Ranking nanobody variants against a bacterial YbaK domain protein

The nanobody covers a mixed surface on its target, a bacterial YbaK/aminoacyl-tRNA synthetase-associated domain-containing protein. A loop and the adjoining helix offer hydrophobic side chains, while nearby strands and loops present positive charges and exposed backbone.

Target: MTRGEVEAWLKEKGIPFEVTEHEPVFTIEEMERLGLTKLGTVCKNLFLRDGKGTKHFLVVMREDRRADLKRLSAQLNASRLSFASAERLMKYLGLTQGAVTPLGILNDASHQVIVVLDKGLLGEKRLGIHPCENTATLWISCPDLLKVVELCGNPLIEENFD

Starting nanobody: DVQLVESGGGLVQPGGSLRLSCAASGRDSSINALGWFRQAPGKEREFIGAIDLSDGTTYYALSEKGRFTISRDNSKNTLYLQMNSLRPEDTAVYYCAAMANLTLLVDEAVTYWGQGTLVTVSS

This is the structural model for those sequences.
Amino acid sequence: MTRGEVEAWLKEKGIPFEVTEHEPVFTIEEMERLGLTKLGTVCKNLFLRDGKGTKHFLVVMREDRRADLKRLSAQLNASRLSFASAERLMKYLGLTQGAVTPLGILNDASHQVIVVLDKGLLGEKRLGIHPCENTATLWISCPDLLKVVELCGNPLIEENFD
Amino acid sequence: DVQLVESGGGLVQPGGSLRLSCAASGRDSSINALGWFRQAPGKEREFIGAIDLSDGTTYYALSEKGRFTISRDNSKNTLYLQMNSLRPEDTAVYYCAAMANLTLLVDEAVTYWGQGTLVTVSS
């Protein structure tokens, strides 16, 4: 789905959101320079695979955390985790590089991608995520993001990243 | 596994130019981008830019203002950083990086780092 299709889907489901347009960004520091981090809680989004390449995890975490893939493998009872390739990103989420987002699950026809949510985001009222492109930030509450995951039918795991 | 070896660093006058090279060897099918970072003394590592290996599209950090150009020679598996109009604040160790993808947190997506090459811009 394109950005426009994602926004239309959210409107159809009655899910409130706001959008801020900006230049392409690839780091939290760039988001800070554009003032985006003052508008809400910007999320880190990682797309991971297990050692066999049969399971995929879409991690949504607070920006002030770092992912420890060995620890996360243990927490998820998964074989050795690594970042999924751009080929896998397109195949399972319909996303290009630079646009990793939990909203990519709208493209997961089999609903096999496992969403992993940082417990530190629970209750946040303004999460910043990409709307399937990195030239905009979509602002959504954490409860409404969880509603998106529920409506899509993807598995959800809540984890501690502290 | 992928090994990255930077070269071309050195001392250059302000306003000068320098071309850095990164020779990539080995294989890892999960790598989809090559890029450059730098680390000035006492500062955190800073993203400069990257090239998408699938289509050759280049991306630059907002702070670059167009002085730096990334290119790649596929036949030699070599990544380049052309730096023009150099300033003393560009003094840093420059690192080549191989990444699984260009995500919002590119430094966490880096799978392989080079050893770095020092660039000193001094009057």

All structures and binding outcomes here are computed predictions, and none has been measured. Mutated positions belong to the binder, and the partners they touch belong to the target. Each mutant is built on the running best, initially the starting nanobody, and compared with it.

1. L104S+E108F alters CDR3, where Leu104 rests against target Thr27, Ile28 and Met31, and Glu108 forms a salt bridge with Lys44. The mutant ranks worse. It cannot be placed reliably on the target, so its contacts are unknown, and neither mutation can be blamed alone.

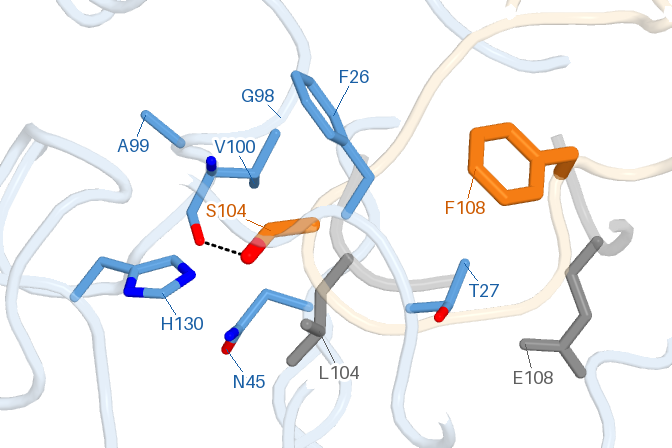
L104S+E108F near target Phe26, Thr27, Asn45 and Val100, with old side chains gray, new ones orange and target residues blue. Each close-up shows one of several predicted models, with close polar atoms joined by dashes; the description keeps to bonds found in a majority of the models.

2. S30K replaces a CDR1 serine that grazes target Phe83. Computed binding goes down. No dependable pose emerges, though a positive charge may be unwelcome near target Arg49.

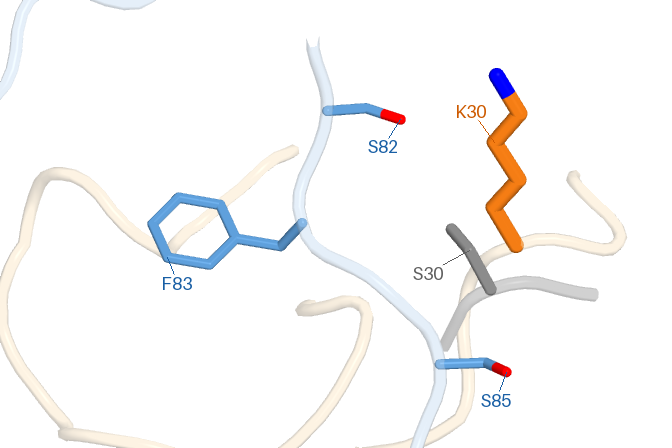
S30K with target Ser82, Phe83 and Ser85.

3. S30D+L105A changes the same serine and a CDR3 leucine lying against target Ile28 and Lys44. The pair ranks far better and becomes the running best. Asp30 forms a salt bridge with Arg49, and the backbones of binder Ala105 and Val106 hydrogen-bond to that of target Phe26. Charge pairing and a closer backbone fit may both help, but this mutant cannot separate them.

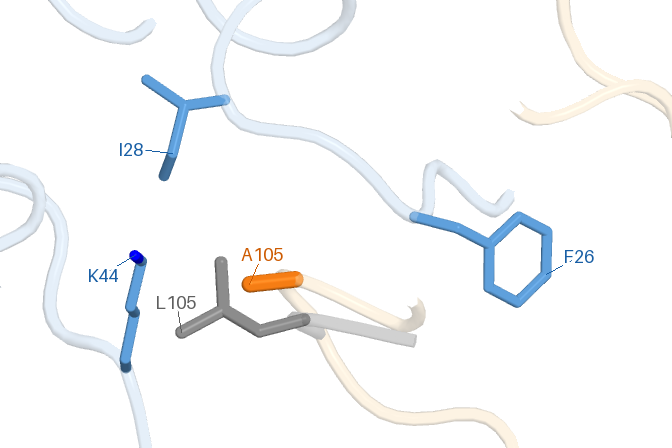
L105A with target Phe26, Ile28 and Lys44.

4. A109S adds a hydroxyl to a CDR3 alanine touching target Phe83. The ranking is about level, and alanine stays. Serine makes the same contact, so its hydroxyl apparently adds little.

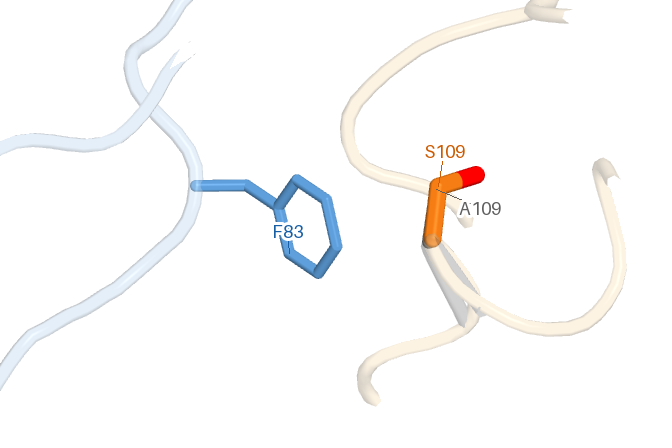
A109S with target Phe83.

5. E108Y replaces the glutamate that pairs with target Lys44 and hydrogen-bonds to the Ala67 backbone. Computed binding drops sharply. Tyrosine reaches Leu46, Met61 and Phe83 and bonds to the Arg65 and Ala67 backbones, but this seemingly cannot repay the lost salt bridge.

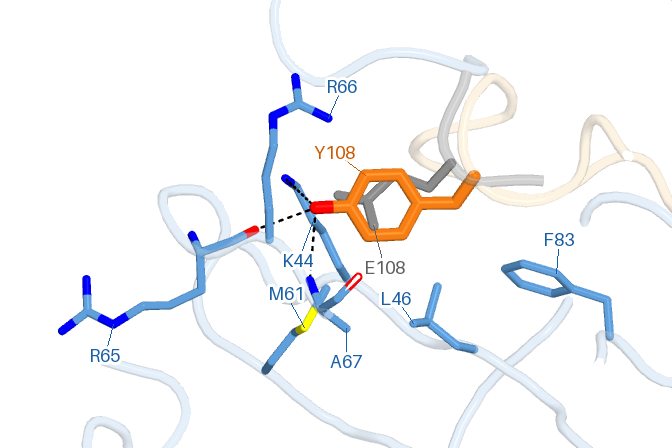
E108Y with target Lys44, Leu46, Met61, Arg66 and Phe83.

6. N32L changes a CDR1 asparagine that touches target Ala86 and bonds through its backbone to Gln97. The mutant comes out behind in the prediction. Leucine touches both, but that bond disappears, as do those from binder Leu102 to Gln97 and Gly98. It probably disturbs a polar network.

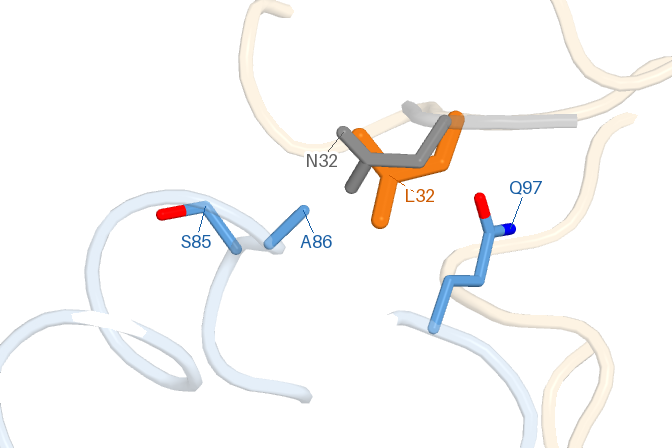
N32L with target Ser85, Ala86 and Gln97.

7. L102F+L104I swaps two CDR3 leucines, both touching target Phe26 and the second also Thr27, Ile28 and Met31. Computed binding hardly moves, so the leucines stay. Phe102 keeps the backbone bonds to Gln97 and Gly98, while Ile104 meets Ile28, Met31 and His130. These sites appear to tolerate other hydrophobic shapes.

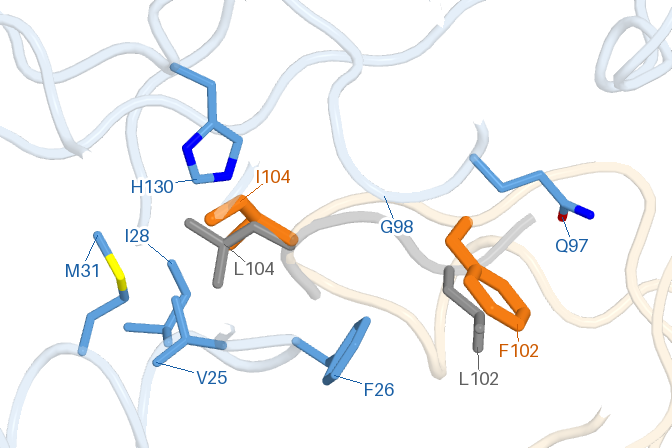
L102F+L104I with target Phe26, Ile28, Met31, Gln97 and His130.

8. N101Y enlarges a CDR3 residue that only brushes target Phe83, Ala84 and Gln97. It ranks better and is carried forward. Tyrosine settles against all three, plus target Val100 and Phe47, and hydrogen-bonds to the latter's backbone. The ring likely fills space that asparagine leaves empty.

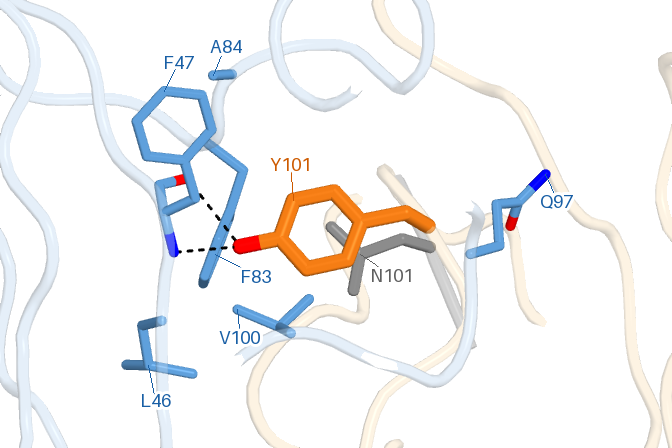
N101Y with target Phe47, Phe83, Ala84, Gln97 and Val100.

9. N32S+T103S shortens Asn32, which contacts target Ala86 and Gln97, and CDR3 Thr103, which bonds to the Asn45 backbone. The prediction is roughly a tie, and neither is kept. Ser32 hydrogen-bonds to Gln97, while Ser103 trades its bond for contact with Val100. Small polar residues seem acceptable, at least together.

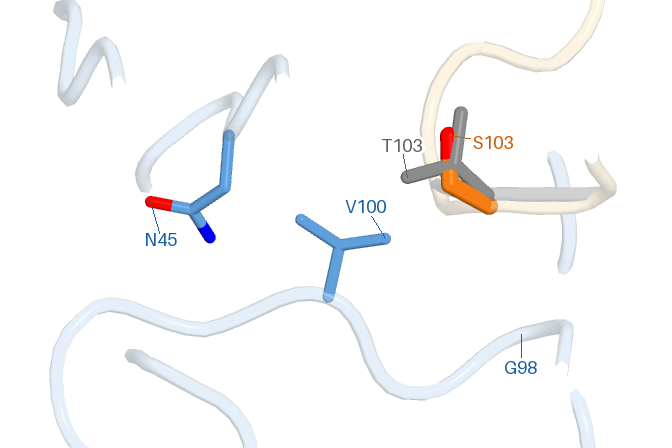
T103S with target Asn45, Gly98 and Val100.

10. E108Y, now alongside binder Tyr101, replaces a glutamate bridging both target Lys44 and Arg66. The mutant ranks far worse. Tyrosine again packs widely but makes neither salt bridge, suggesting that charge matters more here than bulk.

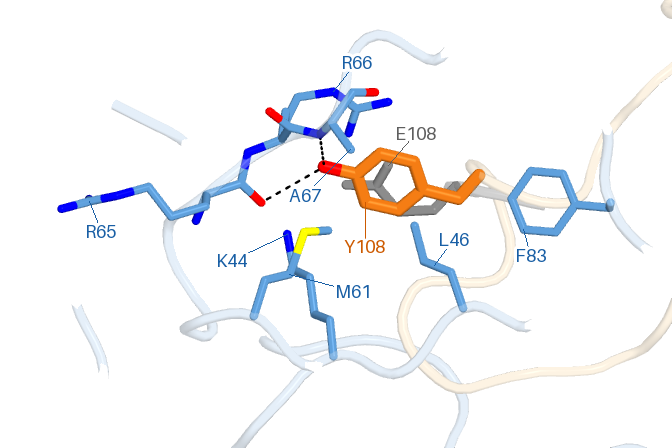
E108Y with target Lys44, Arg65, Arg66 and Ala67.

11. A105V adds branching to the alanine that touches target Lys44 and pairs with the Phe26 backbone. It comes out far behind in the prediction. Valine reaches Ile28, as leucine does, and likewise lacks the Phe26 bond. Its extra bulk probably displaces the loop.

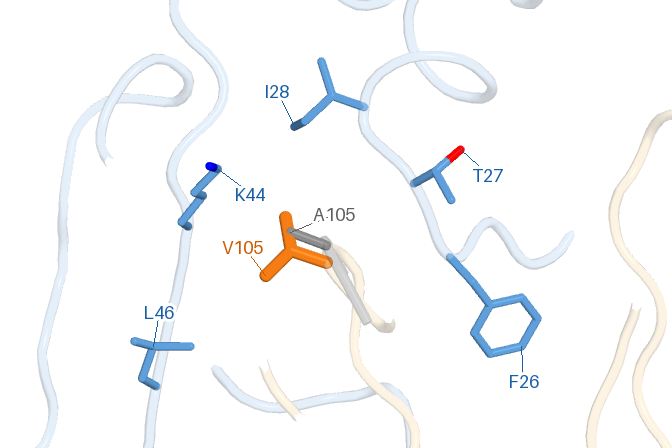
A105V with target Phe26, Thr27, Ile28 and Lys44.

12. V106Y changes a CDR3 valine that holds target Phe26 through packing and a backbone hydrogen bond. Computed binding falls steeply. Tyrosine touches Thr27 instead, and binder Tyr101 loses some packing. The ring may be too large for this seat.

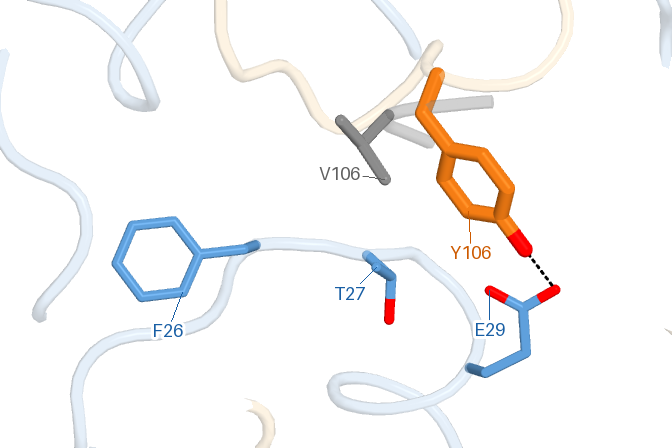
V106Y with target Phe26, Thr27 and Glu29.

13. A33S adds a hydroxyl to a CDR1 alanine in faint contact with target Gln97. It comes out ahead in the prediction and becomes the running best. Ser33 hydrogen-bonds to Gln97 while binder Asn32 gives up its own bond, and binder Asp30 and Thr103 gain packing. The hydroxyl plausibly makes a better-placed partner for the glutamine.

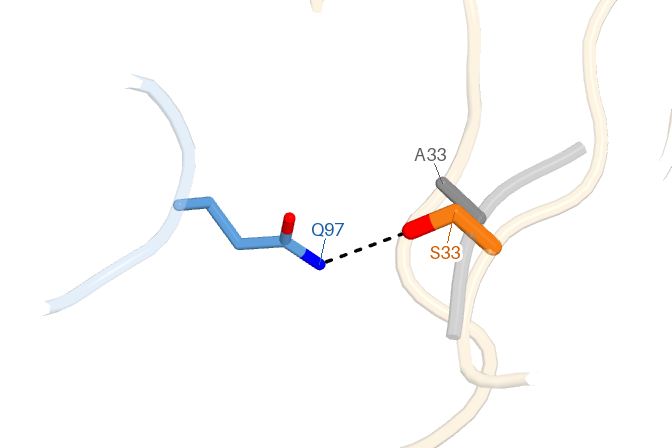
A33S with target Gln97.

14. V106Y, now with binder Ser33 present, again replaces the valine seated on target Phe26. This mutant ranks far worse. Tyrosine moves to Thr27, and both it and binder Ala105 lack the Phe26 backbone bond, which again points to crowding.

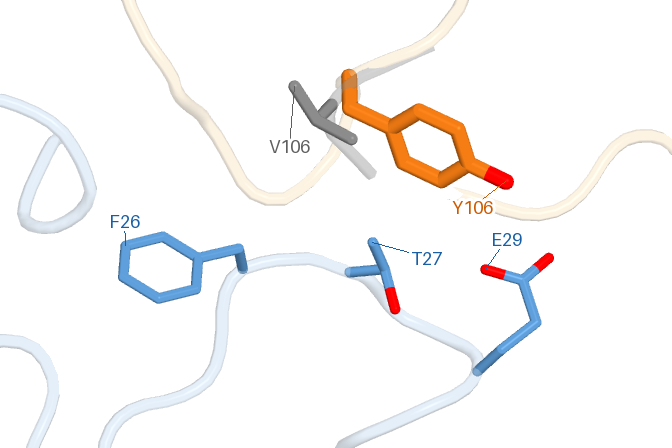
V106Y beside target Phe26, Thr27 and Glu29.

15. D30G removes the side chain that pairs with target Arg49 and touches Ser85. Computed binding goes down. Glycine only skims Ser85, and binder Glu108 also loses its bridge to Arg66. This single mutation supports a contribution from Asp30 itself, probably through its charge.

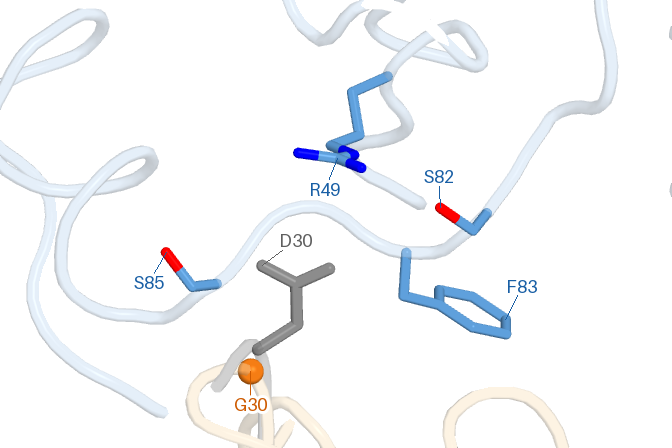
D30G with target Arg49, Ser82, Phe83 and Ser85.

16. D30H+Y101I replaces that aspartate and the tyrosine nestled among target Phe47, Phe83, Ala84, Leu89 and Val100. The pair comes out far behind in the prediction. His30 makes no salt bridge, and Ile101 touches Leu89 and Gln97 without bonding to target Phe47. Both losses may contribute.

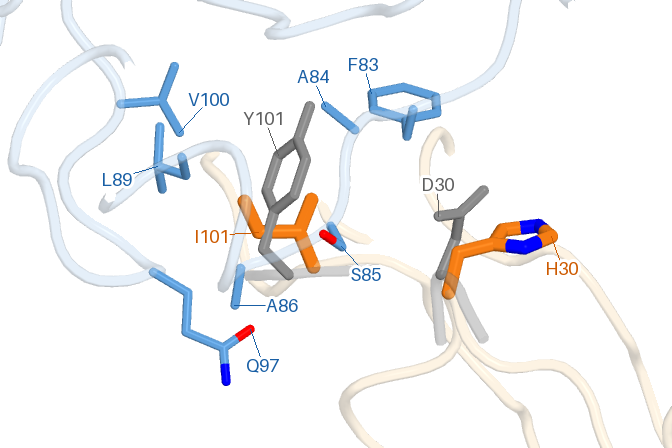
D30H+Y101I with target Phe83, Ser85, Leu89, Gln97 and Val100.

17. A105Y puts a ring in place of the alanine beside target Phe26 and Lys44. It ranks far worse. Tyrosine reaches Ile28 and Glu63 and bonds to the Val42 backbone, but forfeits the Phe26 bond. As with leucine and valine, size seems to prevent that pairing.

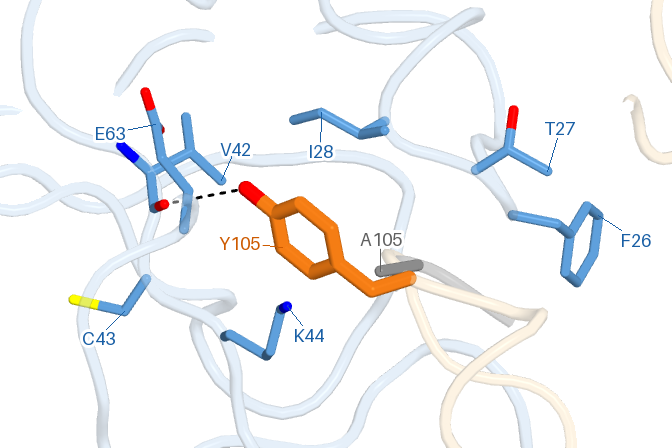
A105Y with target Phe26, Ile28, Val42, Lys44 and Glu63.

The best design overall is mutant 13, which carries S30D+A33S+N101Y+L105A. It ranks far better than the start, and its interface is predicted with confidence.

Final nanobody: DVQLVESGGGLVQPGGSLRLSCAASGRDSDINSLGWFRQAPGKEREFIGAIDLSDGTTYYALSEKGRFTISRDNSKNTLYLQMNSLRPEDTAVYYCAAMAYLTLAVDEAVTYWGQGTLVTVSS

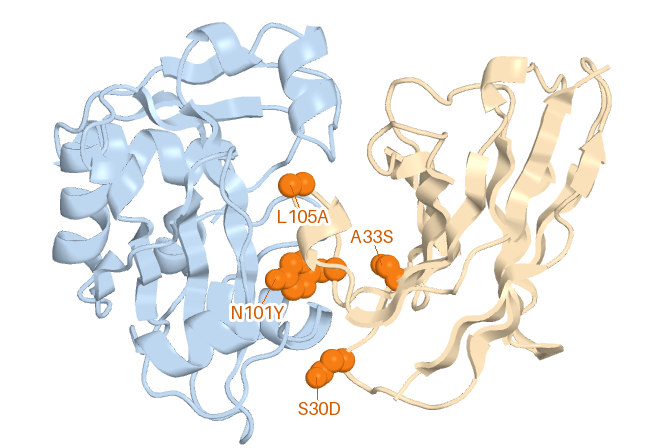
The final complex, with the target pale blue, the binder pale orange and the side chains of S30D+A33S+N101Y+L105A as orange spheres.

Against this target, the predictions favor a CDR3 whose backbone lies along target Phe26, with a small alanine at binder position 105 and a compact valine at 106. Hydrophobic side chains suit 102 and 104, and tyrosine at 101 supplies both packing and a hydrogen bond. They also favor acidic residues at 30, facing target Arg49, and at 108, facing Lys44 and Arg66, with small polar residues at 32 and 33 near Gln97.

The changes to avoid, by these predictions, are added bulk at binder positions 105 or 106, leucine at 32, and loss of either negative charge. Extra packing appears to help where it fills open space, but not where it costs a salt bridge or the backbone pairing with target Phe26.